A glutamate juts from a strand of the target, a secretion system C-terminal sorting domain-containing protein from the FCB group of bacteria. It offers a binder a charged hydrogen-bonding partner among otherwise greasy neighbours. Our binder is a nanobody. Every structure and binding effect here is computed, with nothing measured.

Target: MSISDDPPFASRYELGQNYPNPFNPITHIRFNIPETGNTKLTVFNIMGEAVANLIEELFQRGSYRELECGKMPTGVYFYRMESGNFTQTRKLLLVK

Starting nanobody: QVQLVEYGGGSVQAGGYLRLSCVASGSTDNILSMGWYRQAPGKERELVASIYSGGLTNYADSVKGRFTISRDNAKNTVYLQMNSLKPEDTAVYYCAAKLRFSTNPRYWGQGTQVTVSS

Predicted structure:
């Protein structure tokens, strides 16, 4: 049986590295959701405090991109995606 | 302190189309996303589509490919273009605004009825 497979499109969870990085003041964050689930994308400072909330909703299977406009001070930050049991954190650098 | 007003509901036959609009006024600078929810009789209110401040759109599977959410920032207005309407799309449609760091929408419109007859 030949079934069309769509592996480049949302076949696994993925949190992309933001681009540009470093950024000033706009960066893009891509992510993949392979199955429906409550999904949250949050930015934290180095102290672990949430400083921005980028998405929070029930998301369907798909590939997504959101912009972050850094209103925080210059510094190192972390962004974390949580969706179902998946969690991943990456570093971003805001240089104003 | 955000007010949301919906326009564009009505009755159409299956296969038809409608365009809803939602005008936001008041203090809108802390809005994370705006979107449309719907509630059919005897059912819970469900997300239809949302649009985030950076332009990301999110759709329920049941409407993907048929409905399109869009935004005009100059008018503080969010639109829902509903194509290929089905009887199961019949519901009251609510505009909603979600604030940053909130799990659920904070502001709701009054709702507009959409009725799709076969």
């Amino acid at each position: 049986m030949s079934i069309s497979d769509d592996p480049p499109f949302a076949s696994r969870y993925e949190l992309g590295q933001n681009y540009p990085n470093p950024f000033n003041p706009i960066t893009h964050i891509r992510f993949n959701i392979p199955e429906t689930g409550n999904t949250k994308l949050t930015v934290f400072n180095i102290m672990g405090e949430a400083v921005a909330n980028l998405i929070e909703e029930l998301f369907q299977r798909g590939s997504y991109r959101e912009l972050e406009c850094g209103k925080m001070p210059t510094g190192v930050y972390f962004y974390r995606m949580e969706s179902g049991n998946f969690t991943q954190t990456r570093k971003l650098l805001l240089v104003k | 302190q955000v007010q949301l007003v919906e326009y564009g509901g009505g009755s159409v036959q299956a296969g038809g189309y409608l365009r809803l609009s939602c005008v936001a006024s008041g203090s809108t600078d802390n809005i994370l996303s705006m979107g449309w929810y719907r509630q059919a009789p005897g059912k819970e209110r469900e997300l239809v589509a949302s649009i985030y401040s950076g332009g990301l759109t999110n759709y329920a599977d049941s409407v993907k490919g048929r409905f399109t959410i869009s935004r005009d920032n100059a008018k503080n207005t969010v639109y829902l273009q509903m194509n290929s309407l089905k009887p199961e799309d019949t519901a009251v449609y609510y505009c909603a605004a979600k604030l940053r760091f909130s799990t659920n929408p904070r502001y709701w419109g009054q709702g507009t009825q959409v009725t799709v007859s076969s």

Residues are numbered sequentially along each chain, without antibody-specific numbering. The glutamate is the target's Glu57, and the starting design is our current lead.

## Two CDR2 hydrogen bonders

What does Tyr52Phe/Asn58Lys do to the strength of the complex? The binder's Tyr52 and Asn58 both hydrogen-bond to the target's Glu57 and lie against its Phe59. The pair is predicted to weaken binding sharply, leaving no reliable pose. Disturbing two partners of one carboxylate may be too much, though we cannot separate the changes.

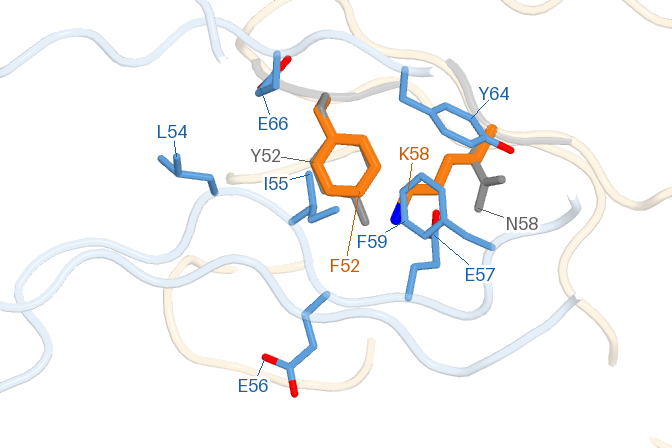
Tyr52Phe/Asn58Lys overlaid on the earlier pose near the target's Glu57 and Phe59, with old side chains gray, new ones orange and target residues blue. The close-ups each come from a single predicted structure, whose polar contacts are dashed; the description keeps to bonds found in a majority of the models.

## Tryptophan and histidine

Suppose we can only afford variants that improve binding: does Leu32Trp/Tyr52His qualify? In CDR1, Leu32 rests on the target's Asn53 and Leu54, while Tyr52 covers its Leu54, Ile55 and Phe59. It doesn't; predicted binding falls, and the pose is uncertain. Tryptophan may crowd the strand, or histidine may be too polar for that patch.

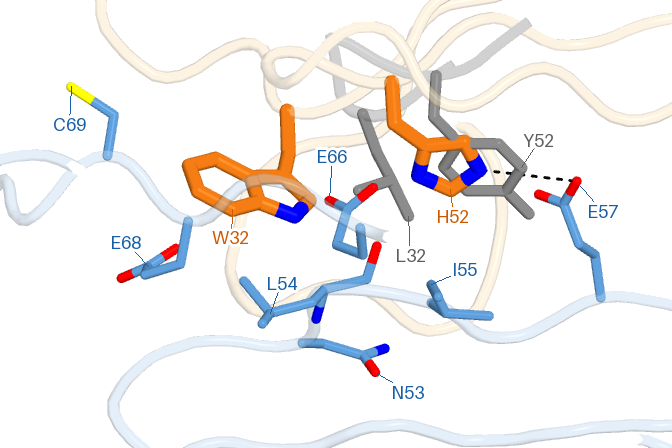
Leu32Trp/Tyr52His near the target's Asn53, Leu54 and Ile55.

## A ring at 102

Can we order Ser102Tyr without worrying about losing binding? This CDR3 serine only grazes the target's Glu56. No, binding likely drops steeply, and the model cannot place the binder with confidence. So faint a contact hardly explains that; perhaps the loop has no room for a ring.

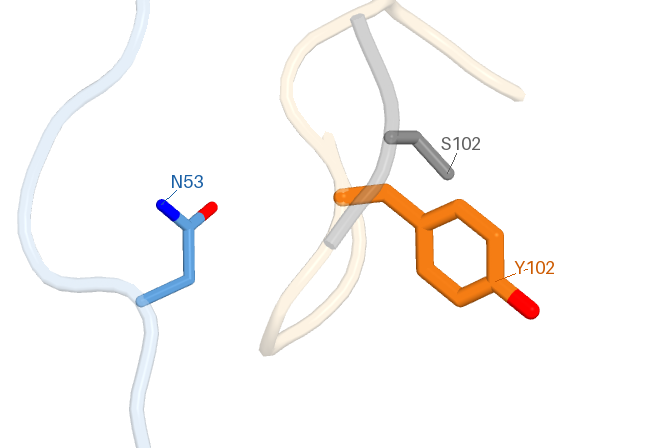
Ser102Tyr overlaid on the earlier pose near the target's Asn53.

## Positions 58 and 103

How does Asn58Leu/Thr103His affect the complex? Asn58 bonds to the target's Glu57 and Leu58 backbone, while Thr103, in CDR3, just brushes its Glu56. The complex is predicted to be much weaker, with no dependable pose. Leucine cannot make the amide's hydrogen bonds, but histidine may share the blame.

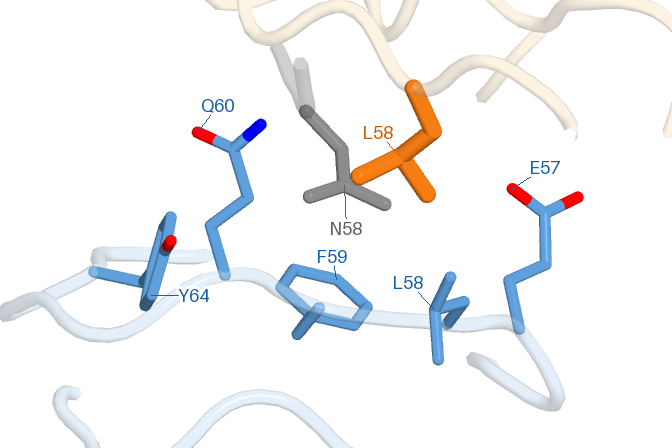
Asn58Leu beside the target's Glu57, Leu58 and Phe59.

## Two leucines in CDR3

Does Phe101Leu/Ser102Leu earn a place in our budget? Phe101 lies across the target's Ala50, Ala52 and Asn53, and Ser102 skims its Glu56. It doesn't; computed binding plunges and no convincing pose emerges. Reshaping two adjacent side chains may distort the loop.

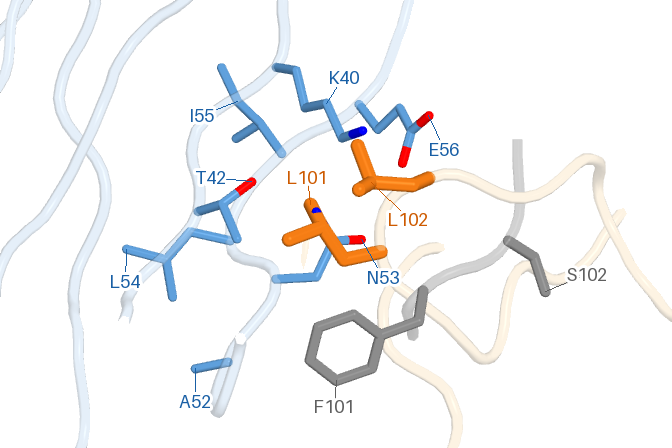
Phe101Leu/Ser102Leu overlaid on the earlier pose near the target's Ala52 and Asn53.

## Aspartate and valine

Is Ser50Asp/Tyr52Val safe to order? Both original CDR2 residues hydrogen-bond to the target's Glu57. No, we expect a large loss, and the pose is unresolved. Aspartate would face a like charge and valine would cover less surface than a ring, so either could be responsible.

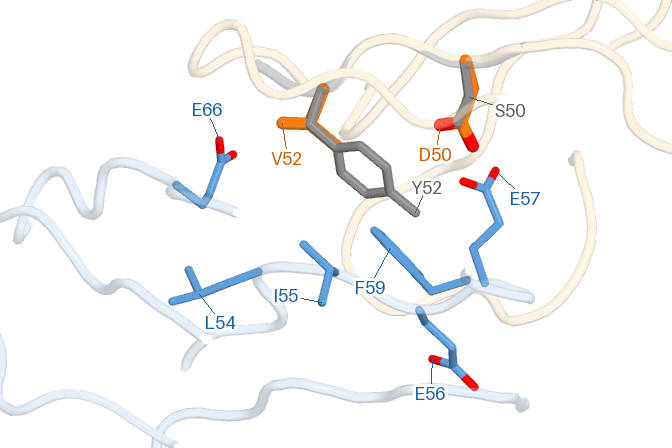
Ser50Asp/Tyr52Val overlaid on the earlier pose near the target's Glu57 and Phe59.

## A pair of serines

What happens to the complex with Ser53Tyr/Ser102Leu? Ser53, in CDR2, barely reaches the target's Glu66, and Ser102 is just as distant from its Glu56. Predicted binding weakens, without a trustworthy pose. Every larger residue tried at 102 has accompanied a loss, hinting at limited space, though tyrosine at 53 may also hurt.

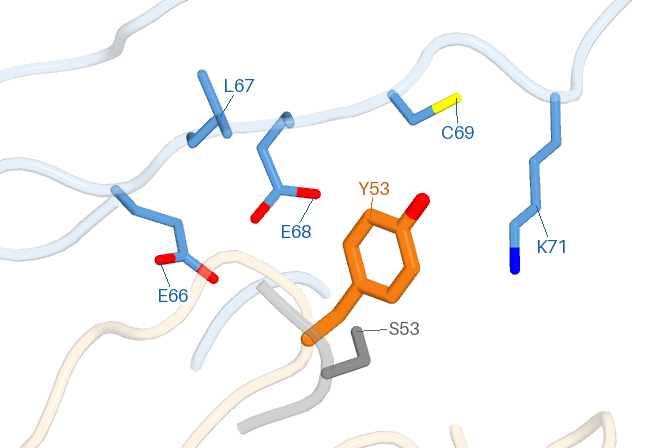
Ser53Tyr near the target's Glu66, Leu67 and Glu68.

## Charges in CDR3

Is Arg100Tyr/Phe101Glu worth paying for? Arg100 hydrogen-bonds to the target's Asn53 backbone, and Phe101 covers its Ala50, Ala52 and Asn53. It is; predicted binding rises, and this becomes the current lead.

Tyr100 lies on the target's Leu54 and Lys71 and bonds to the backbone of its Gly70 and Lys71, while Glu101 scarcely touches its Val51. The interface also shifts. The binder's Asp29 and Tyr52 reach the target's Lys71 and Leu67 respectively, while hydrogen bonds to the target's Glu56 backbone and Glu66 disappear. The tyrosine looks like a new anchor, but the pair shares the credit.

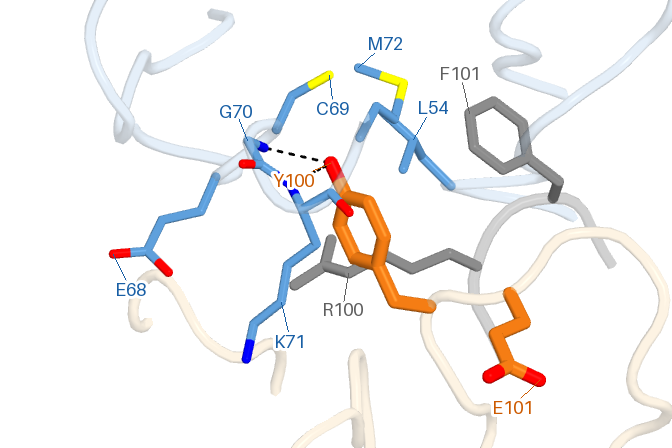
Arg100Tyr/Phe101Glu near the target's Leu54, Gly70 and Lys71, with the old binder overlaid on the new pose.

## The hydroxyl at 52

Can we order Tyr52Phe alone without risking binding? Tyr52 now sits against the target's Ile55, Glu57, Phe59 and Leu67, and hydrogen-bonds to Glu57. Yes, binding should improve, and the current lead takes on this change.

Phenylalanine keeps the packing and gives up only the hydrogen bond. Perhaps the hydroxyl costs more to bury than it repays. The earlier loss with Tyr52Phe/Asn58Lys may therefore reflect the lysine, or the different CDR3.

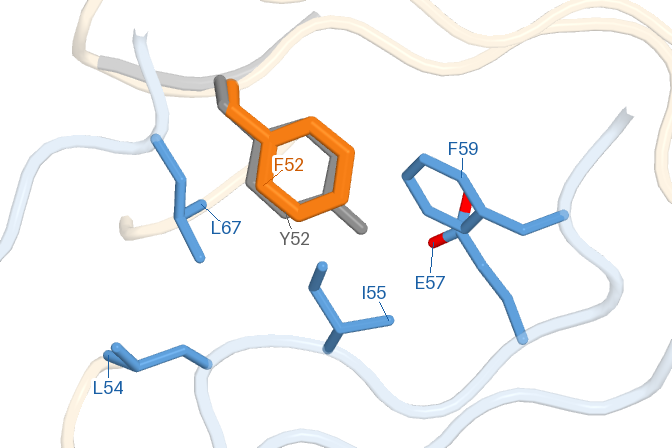
Tyr52Phe among the target's Ile55, Glu57, Phe59 and Leu67.

## Two binder leucines

What does Leu32Trp/Leu56Ser do to binding strength? Leu32 touches the target's Leu54, and Leu56, in CDR2, nestles among its Phe31, Phe59, Tyr64 and Leu67. It is predicted to weaken binding greatly, leaving the pose in doubt. Serine would leave that hydrophobic cluster unfilled, and tryptophan may again be too bulky.

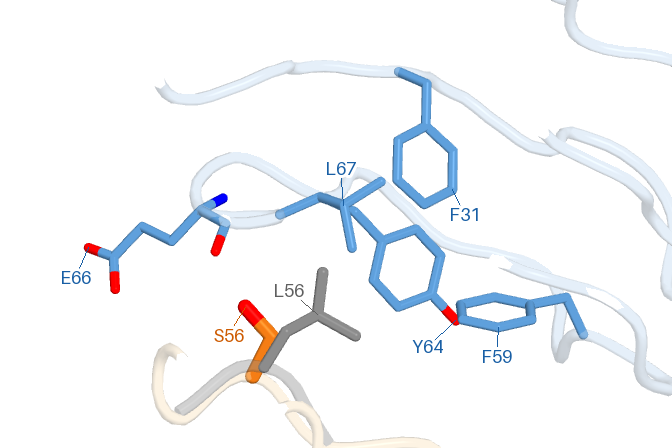
Leu56Ser overlaid on the earlier pose near the target's Phe31, Phe59, Tyr64 and Leu67.

## Valine at 58

Does Asn58Val make the cut on a tight budget? Asn58 now bonds to the target's Glu57 and the backbone of its Leu58 and Gln60. It doesn't; predicted binding falls steeply, with no credible pose. This single change suggests that the amide matters: it can both donate and accept hydrogen bonds, whereas valine's side chain does neither.

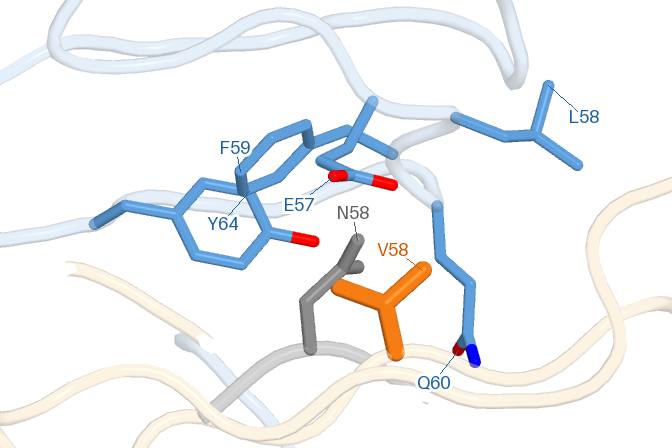
Asn58Val beside the target's Glu57, Leu58 and Gln60.

## Alanine at 53

Could we order Ser53Ala and keep our binding? Ser53 now hydrogen-bonds to the target's Glu68. Yes, binding should hold steady, though the current lead keeps its serine. Alanine hardly touches Glu68, but the binder's Gly54 backbone picks up a bond to it, which may compensate.

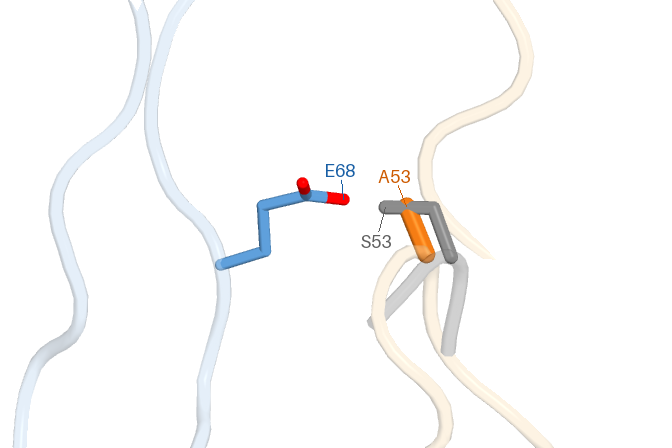
Ser53Ala beside the target's Glu68.

## Phenylalanine at 101

How does the complex respond to Glu101Phe? Glu101 makes only glancing contact with the target's Val51 and Asn53. It is predicted to strengthen, giving us a new current lead.

The restored ring settles on the target's Val51, Met72 and Pro73, a different patch from its original one. Tyr100 trades the target's Leu54 for Ile26, and Lys98 bonds to the target's Asn53 backbone. A nonpolar patch plausibly prefers a ring to a carboxylate, which also suggests that Tyr100 drove the earlier paired gain.

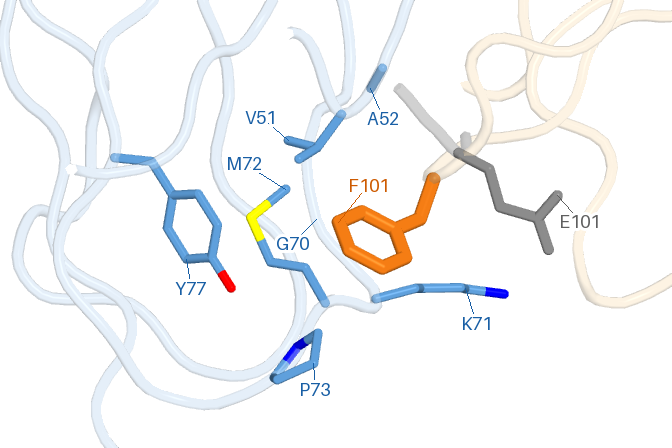
Glu101Phe near the target's Val51, Met72 and Pro73, with the old binder overlaid on the new pose.

## Serine in CDR1

Should our limited funds go to Asp29Ser? Asp29 hydrogen-bonds through its backbone to the target's Lys71. No; computed binding drops heavily, and the pose becomes unreliable. Serine has the same backbone, so that contact doesn't explain the loss. The aspartate may shape the loop or attract the lysine's charge.

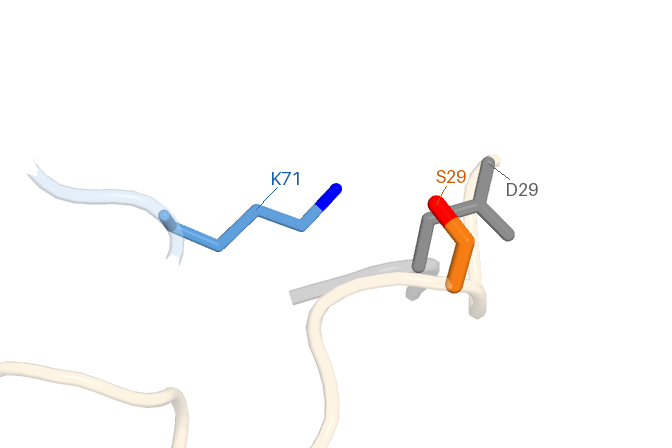
Asp29Ser near the target's Lys71.

## A side chain at 54

Is Gly54Leu a safe order? This CDR2 glycine barely meets the target's Glu66 and Glu68. No, binding likely drops. Leucine presses against both glutamates, while Thr103 loses touch with the target's Asn53. Covering carboxylates with hydrocarbon probably costs them water without offering anything in return.

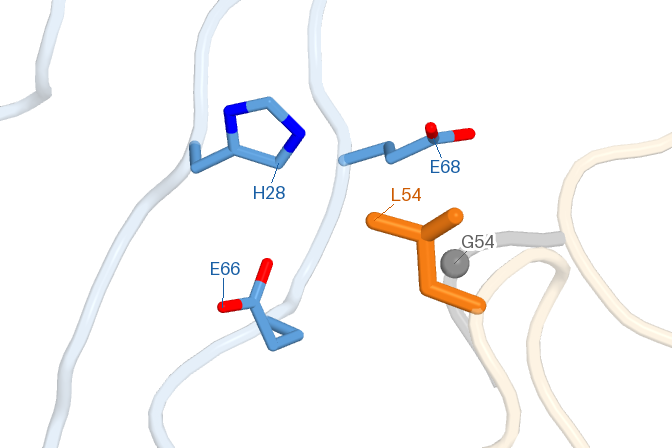
Gly54Leu beside the target's Glu66 and Glu68.

## Glutamine at 101

What does Phe101Gln do to the complex? Phe101 rests on the target's Val51, Met72 and Pro73. Predicted binding weakens. Glutamine only brushes the target's Val51, Ala52 and Asn53, and the surrounding contacts revert to those seen with glutamate. Since a neutral polar residue also falls short, the ring's packing seems to matter beyond simply removing a charge.

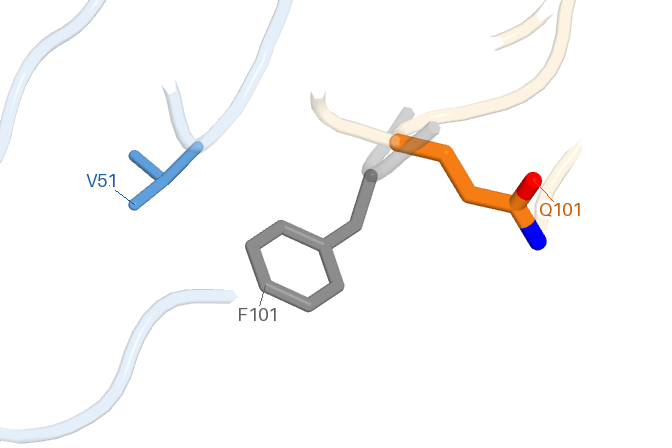
Phe101Gln near the target's Val51, with the old binder overlaid on the new pose.

## Positions 56 and 103

If we pay only for gains, does Leu56Ser/Thr103Val qualify? Leu56 fills the target's aromatic cluster, and Thr103 now lies along its Ala50 to Asn53. It doesn't; predicted binding falls a long way, with no secure pose. Both variants carrying Ser56 fare badly, implicating lost hydrophobic packing, though neither isolates it.

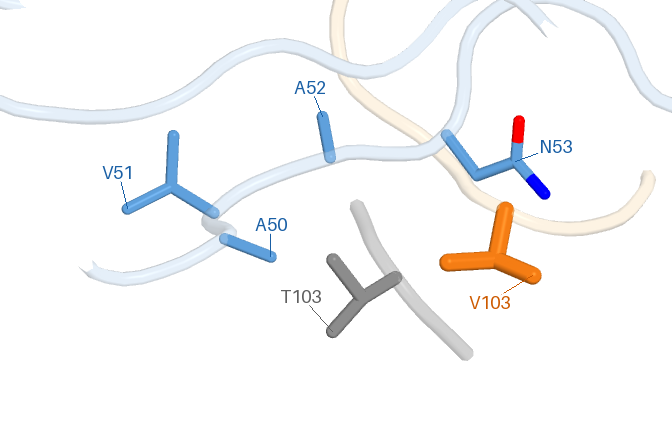
Thr103Val beside the target's Ala50, Val51, Ala52 and Asn53.

## Positions 54 and 58

Can we order Gly54Ser/Asn58Tyr with an easy mind? Gly54 skirts the target's Glu66 and Glu68, while Asn58 bonds to its Glu57 and nearby backbone. No, a large drop is expected, and the pose is doubtful. Tyrosine probably cannot match the amide's short reach, and serine may add strain.

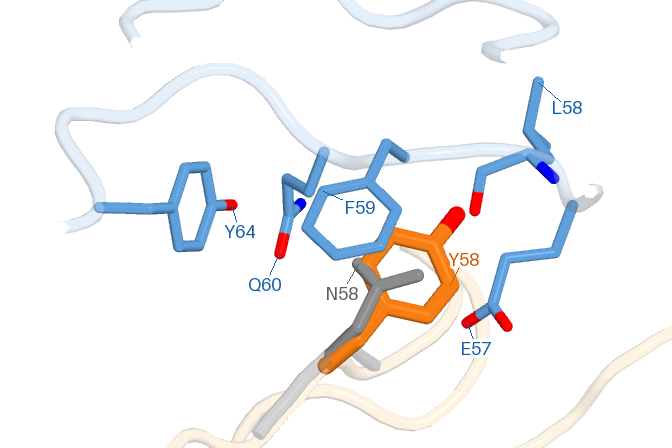
Asn58Tyr overlaid on the earlier pose near the target's Glu57, Leu58, Phe59 and Gln60.

## Asparagine at 50

What does Ser50Asn do to binding strength? Ser50 hydrogen-bonds to the target's Glu57. The change is predicted to weaken binding severely.

Asparagine keeps that bond, yet other contacts move: Leu32, Tyr100 and Thr103 lose the target's Glu68, Ile26 and Asn53 respectively, while Tyr100 gains its Gly70 and Phe101 its Tyr77. The larger side chain may nudge the binder out of position, though the contacts don't fully explain so large a loss.

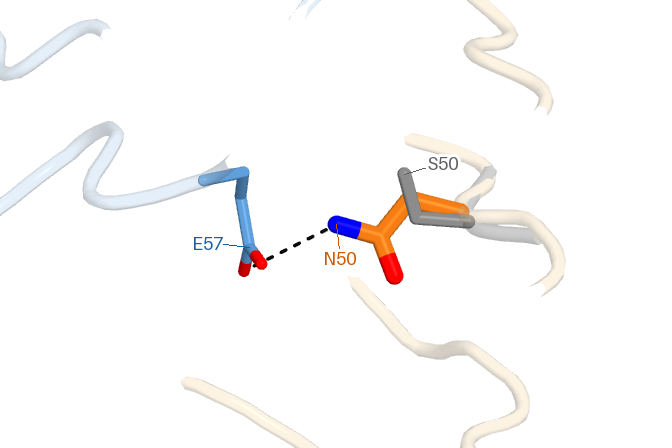
Ser50Asn beside the target's Glu57.

## What the target wants

The best design overall carries Tyr52Phe/Arg100Tyr, with Phe101 restored. It is predicted to bind far better than the start, with a confidently modelled interface.

Final nanobody: QVQLVEYGGGSVQAGGYLRLSCVASGSTDNILSMGWYRQAPGKERELVASIFSGGLTNYADSVKGRFTISRDNAKNTVYLQMNSLKPEDTAVYYCAAKLYFSTNPRYWGQGTQVTVSS

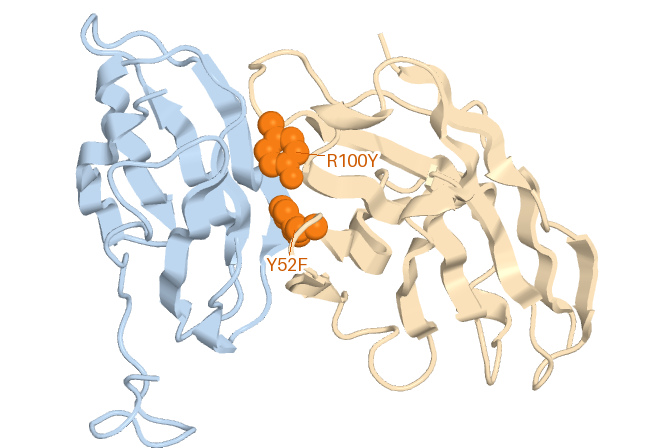
The whole final complex, with the target pale blue, the binder pale orange and side chains that differ from the start as orange spheres.

The predictions favor compact polar partners for the target's Glu57: serine at binder position 50 and asparagine at 58, joined in the final model by a salt bridge from Arg106. Next to them, Phe52 and Leu56 supply hydrophobic side chains for the patch around the target's Phe59 and Leu67.

In CDR3, the predictions favor two aromatic rings: Tyr100 against the target's Ile26, Glu68 and Lys71, and Phe101 on its Val51, Met72 and Pro73. They also favor keeping Asp29 and a small Ser102, whose backbone pairs with the target's Val51 and Asn53. Position 53 tolerates alanine.

They argue against enlarging binder positions 50, 54 or 102, replacing Asn58, or putting a polar residue at 101. On the weaker evidence of paired changes, they also discourage tryptophan at 32 and serine at 56.